# A nanobody against a Luminiphilus thioredoxin-like protein

A loop glutamate near the N-terminus marks this site on the thioredoxin-like fold domain-containing protein of *Luminiphilus syltensis*. The starting nanobody surrounds it with CDR2, while CDR3 lies along a target strand and the framework meets another loop. All structures and effects on binding are computed estimates, untested by experiment.

Target: MAIDAHSSEAQLLLVFSEQCGACQKFESEVGPIYGKTALAEAMPLTKITIEEWREGHHNLPYEELGPVFGTPTFIQIIDGKEVDRITGYTNDELFWLGVARMENRLGHSP

Starting nanobody: QVQLVESGGGLVQAEGSLRLSCLVSGDVSFNNNIGWYRQAPGKQREFVARIGPRGRTKYADSVRGRFTISKDNSKKTLYLQMGSLQPEDTAVYYCRLYTYDNYWGQGTQVTVSS

Backbone model:
Amino acid sequence: MAIDAHSSEAQLLLVFSEQCGACQKFESEVGPIYGKTALAEAMPLTKITIEEWREGHHNLPYEELGPVFGTPTFIQIIDGKEVDRITGYTNDELFWLGVARMENRLGHSP
Amino acid sequence: QVQLVESGGGLVQAEGSLRLSCLVSGDVSFNNNIGWYRQAPGKQREFVARIGPRGRTKYADSVRGRFTISKDNSKKTLYLQMGSLQPEDTAVYYCRLYTYDNYWGQGTQVTVSS
């Protein structure tokens, strides 16, 4: 189902740990370039630590978020609600494939 | 370097009003979610309000109807208009820019006397 990006606000939330090797690999491979993509305007990437996540949903302005069992976890949020996620990070190719699925949910700009 | 600088805090009587500002400077996009948190002594930091890149707002239940978040993109400045202030609103207020690296201000003290 495509969501009307004209009125919707989307973001990608990364729950990470500084001691996580896969998180560090994401940082080196994708972190520097995600913000340069056209997708980043429609779906900005924000990271929070797993510690901040555990401090509770009352400190996050989101609803209907599923539990996080490991890092990294990437959560697609549209209008404050989780609609998709990617668990783990193997390499940039698989990551971009996953975000392409998320981008399709946003639909085309008018 | 990126800096977020809050201002406008102070001492105010109950039922009074204050307007907080947060100036964002440095090589960073202001076209992101940006918001306010607060922390009272001995309590966990809590979310207050957020405004998105297209202007959608979200408020904590405890402040909805009394506080108004807004921004001025040309000045890279975030605002919080606080009305009907109560002693329970006493806290240090922080602005947060929801970029990849997440930036926080140093905070501004708001004290509401009874």

Numbering is sequential along each chain, not by an antibody scheme. Every change is in the nanobody, and each mutant is compared with the parent sequence, the best design so far.

## 1. N33Y/P53N/G55R/Y98G

With N33Y/P53N/G55R/Y98G, predicted binding is greatly reduced. In the parent, Gly55 of CDR2 hydrogen-bonds through its backbone to the target's Glu9, and Tyr98 of CDR3 rests against the target's Thr46. Asn33 and Pro53 only graze the site. The mutant cannot be placed reliably, so no single change can be blamed.

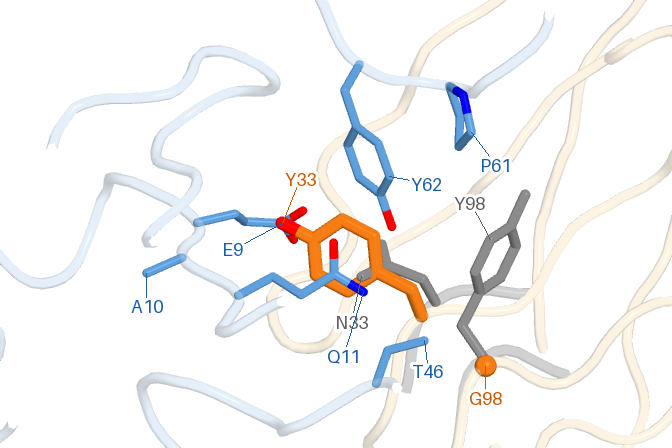
Y98G and N33Y near the target's Glu9, Gln11 and Thr46, with old side chains gray, new ones orange and target residues blue. Throughout, dashed lines are the polar contacts of just the one model drawn; the text goes by what most predictions agree on, which may be fewer bonds.

## 2. R50W/R96N/T99F/N102Y

R50W/R96N/T99F/N102Y is far less likely to bind, by the model. It removes the salt bridges from Arg50 to the target's Glu9 and from Arg96 to its Glu52, and replaces Asn102, which bonds to the target's Lys47 backbone. Lost charge pairing or added bulk could be responsible, but no dependable complex emerges.

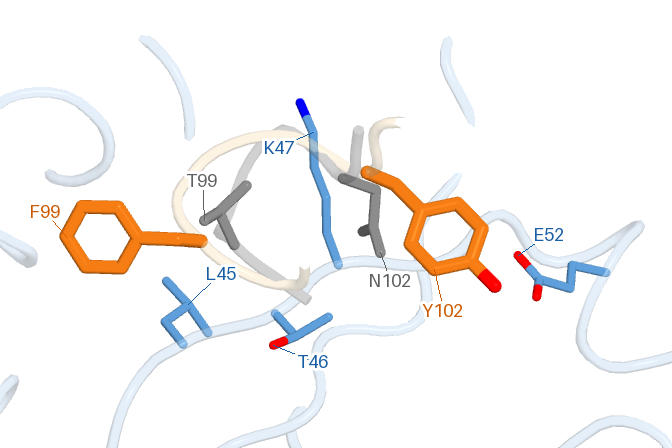
N102Y and T99F, laid onto the parent's pose, near the target's Leu45, Thr46, Lys47 and Glu52.

## 3. T99S

T99S improves predicted binding and becomes the parent sequence. Both side chains at this CDR3 position only brush the target strand from Leu45 to Lys47, so local contacts do not explain the gain. Elsewhere, the binder's Lys58 gains contact with the target's Pro61 and Tyr62 backbone.

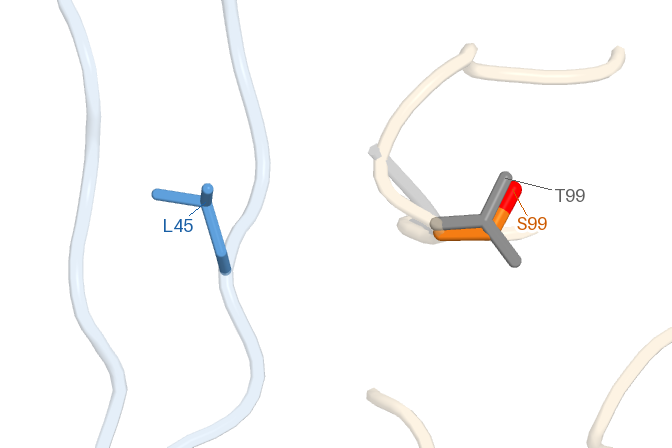
T99S beside the target's Leu45.

## 4. N33D/P53Y/R56L/S99A

N33D/P53Y/R56L/S99A is predicted to bind more tightly, and all four changes are carried forward. Where Pro53 hardly reached the target, Tyr53 lies against its Glu9 and Pro44 and bonds to the backbone of its Ala10 and Ala42. Ala99 gains a backbone hydrogen bond to the target's Thr46.

Asp33 in CDR1 keeps the bond to the target's Gln11 but brings negative charge near Glu9, and Leu56 gives up a salt bridge to the target's Asp79. The new contacts may outweigh these costs, though the credit cannot be divided.

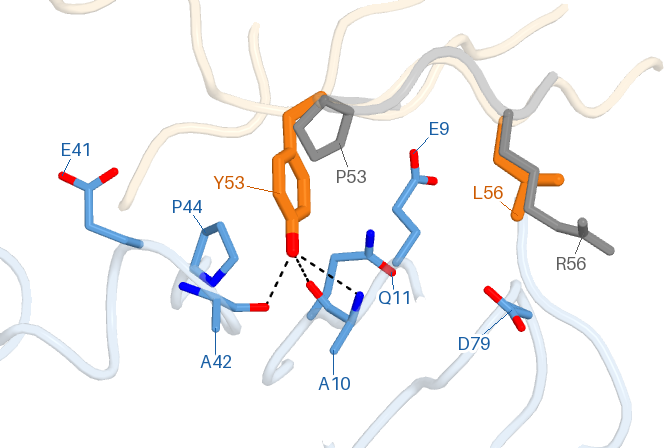
R56L and P53Y among the target's Glu9, Ala10, Ala42, Pro44 and Asp79.

## 5. L56R

Predicted binding is essentially unchanged by the reversion L56R, so Leu56 stays. Arginine restores the salt bridge to the target's Asp79, while both residues lean on Glu9 and Asp79 and bond to Glu9 through the backbone. The charge pair seems to add little, perhaps because water competes for it.

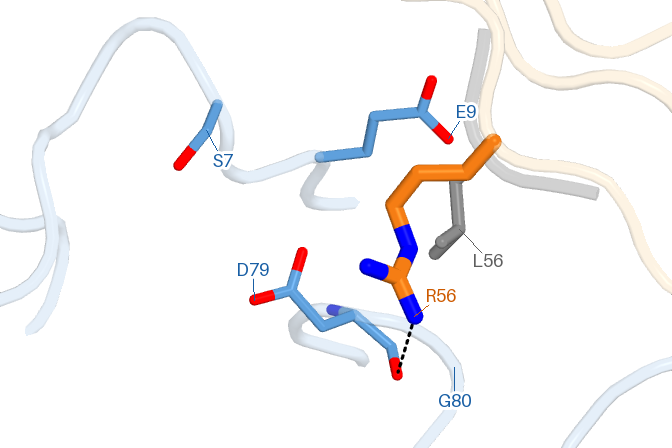
L56R near the target's Glu9 and Asp79.

## 6. Y100M

Y100M comes out behind in the prediction and is dropped. Tyr100 in CDR3 lies against the target's Leu45 and Lys47, pairing backbones with the latter. Methionine touches the target's Gly31 and Leu45 instead, and the neighboring Asp101 loses its salt bridge to Lys47. A broad, rigid ring probably fills this space between helix and strand better than a flexible chain.

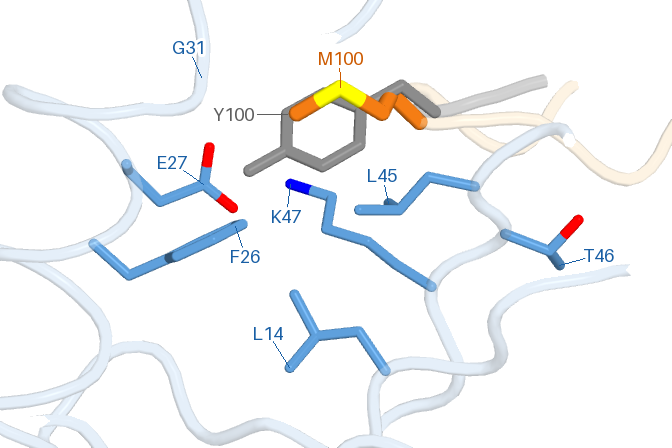
Y100M among the target's Phe26, Glu27, Gly31, Leu45 and Lys47.

## 7. Y98F

Y98F is predicted to stabilize the complex and joins the parent sequence. Phenylalanine keeps tyrosine's backbone bond to the target's Thr46 and its packing against Thr46 and Pro61. The contacts show no reason for the gain, although shedding a hydroxyl with no target partner could make the ring easier to bury.

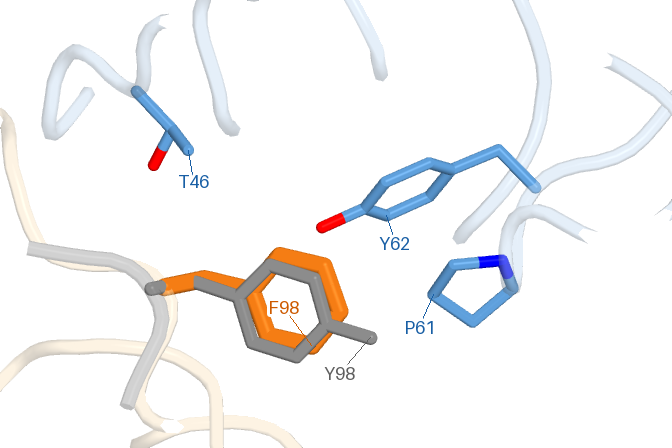
Y98F beside the target's Thr46, Pro61 and Tyr62.

## 8. D101P

The D101P mutant is more likely to bind, by the model, and becomes the parent. Proline gives up aspartate's salt bridge and scarcely meets the target's Lys47, and Tyr100 loses its backbone pairing there. However, the binder's Asn102 gains a bond to the target's Thr46, and its Asn32 settles against Pro44. Proline may stiffen CDR3 in a useful shape.

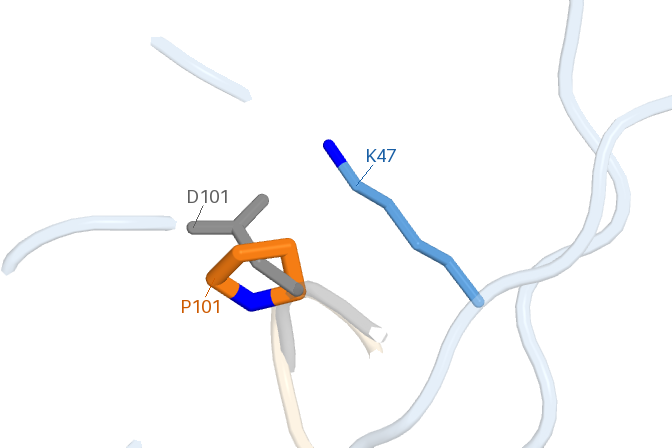
D101P beside the target's Lys47.

## 9. R96K

R96K is predicted to bind more weakly, and Arg96 is retained. Lysine keeps the positive charge at the base of CDR3 but loses the salt bridge to the target's Glu52. Bonds from the framework's Tyr37 and Phe47 to the target's Asn59 also disappear. Arginine's longer reach and forked tip likely matter here.

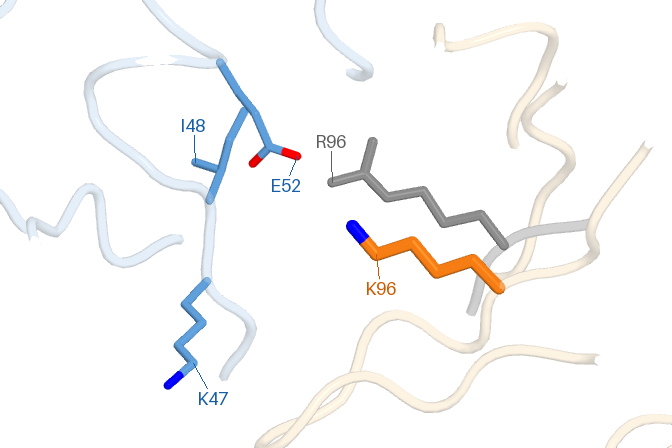
R96K near the target's Lys47, Ile48 and Glu52.

## 10. D33N/K58G/A99S/N102G

Predicted binding falls sharply with D33N/K58G/A99S/N102G, which is discarded. Asn33 and Ser99 were tolerated earlier, so suspicion falls on the glycines. They remove Lys58, which grips the target loop from Leu60 to Glu63, and Asn102, which bonds to the target's Thr46 and Lys47. Without a trustworthy pose, the cause remains uncertain.

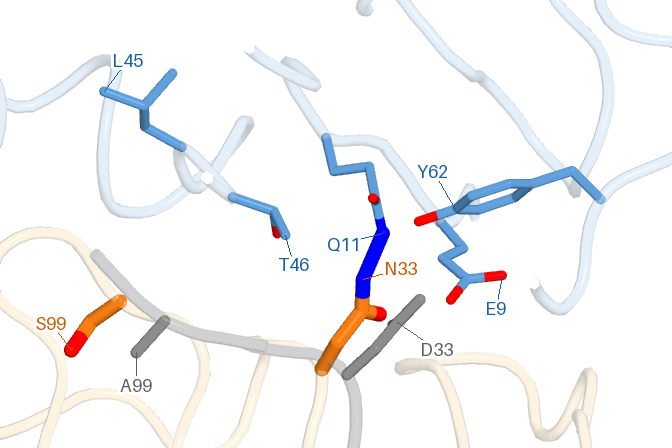
D33N and A99S near the target's Glu9, Gln11, Leu45 and Thr46.

## 11. F98Q

F98Q is predicted to destabilize the complex severely, so Phe98 stays. Glutamine touches the target's Thr46 but loses the ring's contact with Pro61, and the backbone bonds from binder positions 98 and 99 to Thr46 vanish. Together with Y98F, this suggests a preference for a nonpolar aromatic ring.

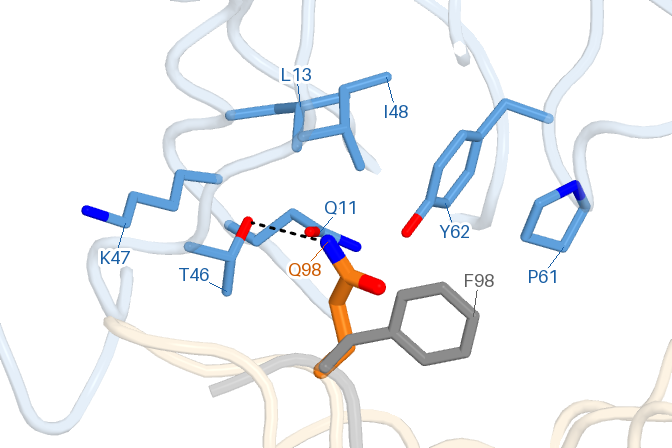
F98Q near the target's Thr46, Ile48, Pro61 and Tyr62.

## 12. N102D

N102D comes out far behind in the prediction and is not kept. Asn102, late in CDR3, hydrogen-bonds to the target's Thr46 and Lys47 backbone. Aspartate has almost the same shape, but its side chain cannot donate hydrogen bonds, and its charge lies near the target's Glu52. Lost bonding and repulsion probably both contribute.

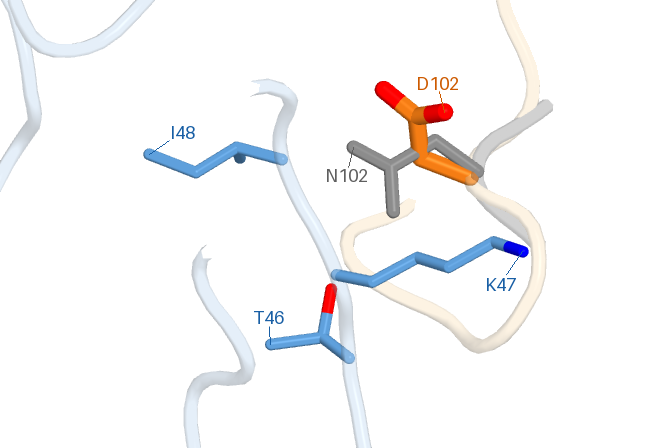
N102D beside the target's Thr46, Lys47 and Ile48.

## 13. R50I

By the model, R50I is much less likely to bind, leaving the parent in place. Arg50 in CDR2 now rests on the target's Pro61 and bonds to its backbone. Isoleucine keeps only the packing, and framework bonds to the target's Asn59 are lost too. This loop appears to need a long hydrogen-bond donor.

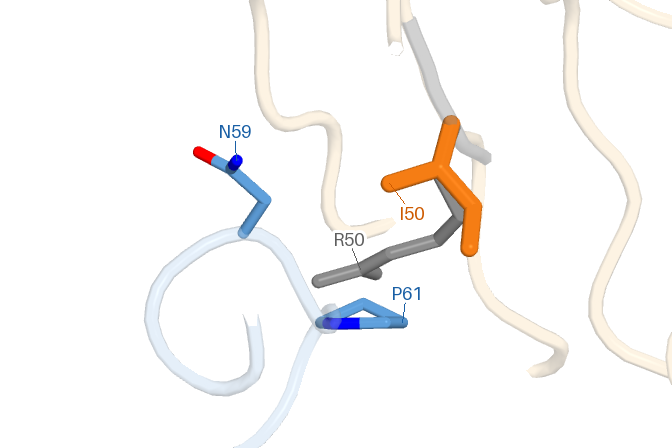
R50I near the target's Asn59 and Pro61, with the old binder laid onto the new pose.

## 14. G52D

G52D greatly reduces predicted binding and is set aside. Gly52 in CDR2 sits just within reach of the target's Glu9. With aspartate, the nanobody shifts, bringing this position against the target's Pro61 and breaking CDR1 contacts with its Glu41 and Pro44. There may be no room for an acidic side chain beside Glu9.

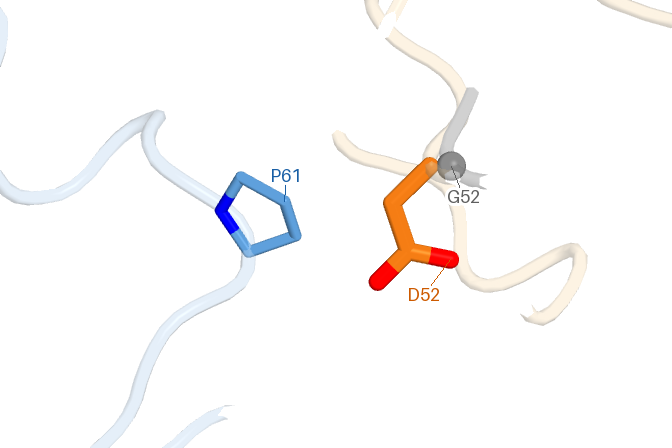
G52D beside the target's Pro61, with the old binder laid onto the new pose.

## 15. N31Q

N31Q makes no clear difference to predicted binding, and the parent keeps Asn31. The longer amide loses this CDR1 position's bond to the target's Glu41 backbone and only skims Glu41 and Pro44. That bond seems dispensable.

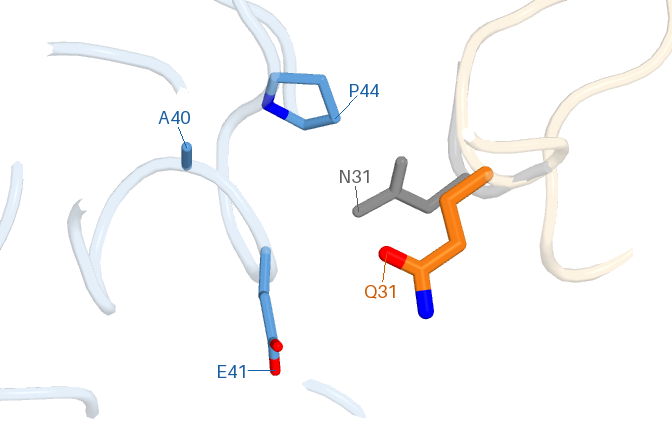
N31Q near the target's Ala40, Glu41 and Pro44.

## 16. G52S/L56G/Y100V/N102D

G52S/L56G/Y100V/N102D is predicted to bind far more weakly and is not adopted. It adds a side chain near the target's Glu9, strips away Leu56, and removes the Tyr100 ring, which bonds to the target's Glu27 and covers the strand. The model finds no convincing arrangement. N102D was very costly alone, so the other changes cannot be judged.

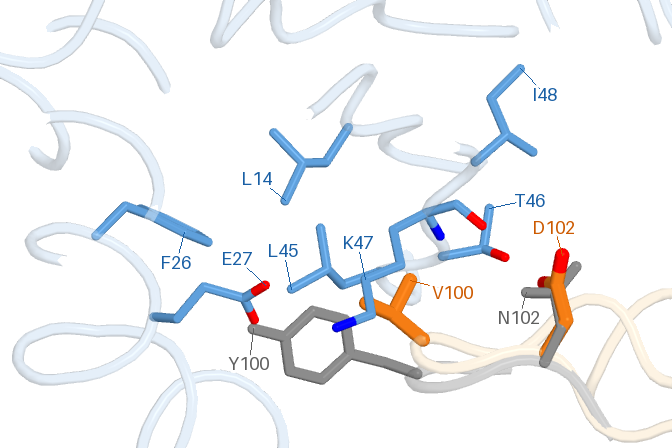
Y100V and N102D, laid onto the parent's pose, near the target's Phe26, Glu27, Thr46 and Lys47.

## What the predictions favor

The best design is mutant 8, which carries N33D/P53Y/R56L/Y98F/T99A/D101P relative to the start. Its predicted binding is greatly improved, and its interface is modeled with confidence.

Final nanobody: QVQLVESGGGLVQAEGSLRLSCLVSGDVSFNNDIGWYRQAPGKQREFVARIGYRGLTKYADSVRGRFTISKDNSKKTLYLQMGSLQPEDTAVYYCRLFAYPNYWGQGTQVTVSS

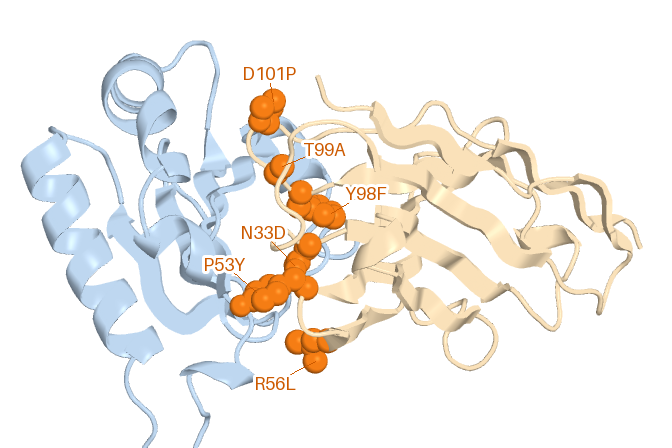
The final complex, with the target pale blue, the binder pale orange and side chains that differ from the start as orange spheres.

The predictions favor a CDR3 that follows the target strand from Leu45 to Lys47. It does best with phenylalanine at 98 against the target's Pro61, a small residue at 99, tyrosine at 100 reaching Glu27, proline at 101 and a neutral amide at 102. Arginine at 96 supplies the partner for the target's Glu52.

The target loop from Asn59 to Glu63 is held by the binder's Tyr37, Phe47, Arg50 and Lys58, largely through hydrogen bonds to its backbone. The target's Glu9 is cradled by the backbone of binder residues 54 to 56, with glycine at 52 nearby. Positions 31 and 56 tolerate the alternatives tried singly, and salt bridges from 56 and 101 appear unnecessary.

The changes to avoid, by the model, are acidic residues at 52 or 102, loss of the ring at 98 or 100, and shorter replacements for the arginines at 50 and 96.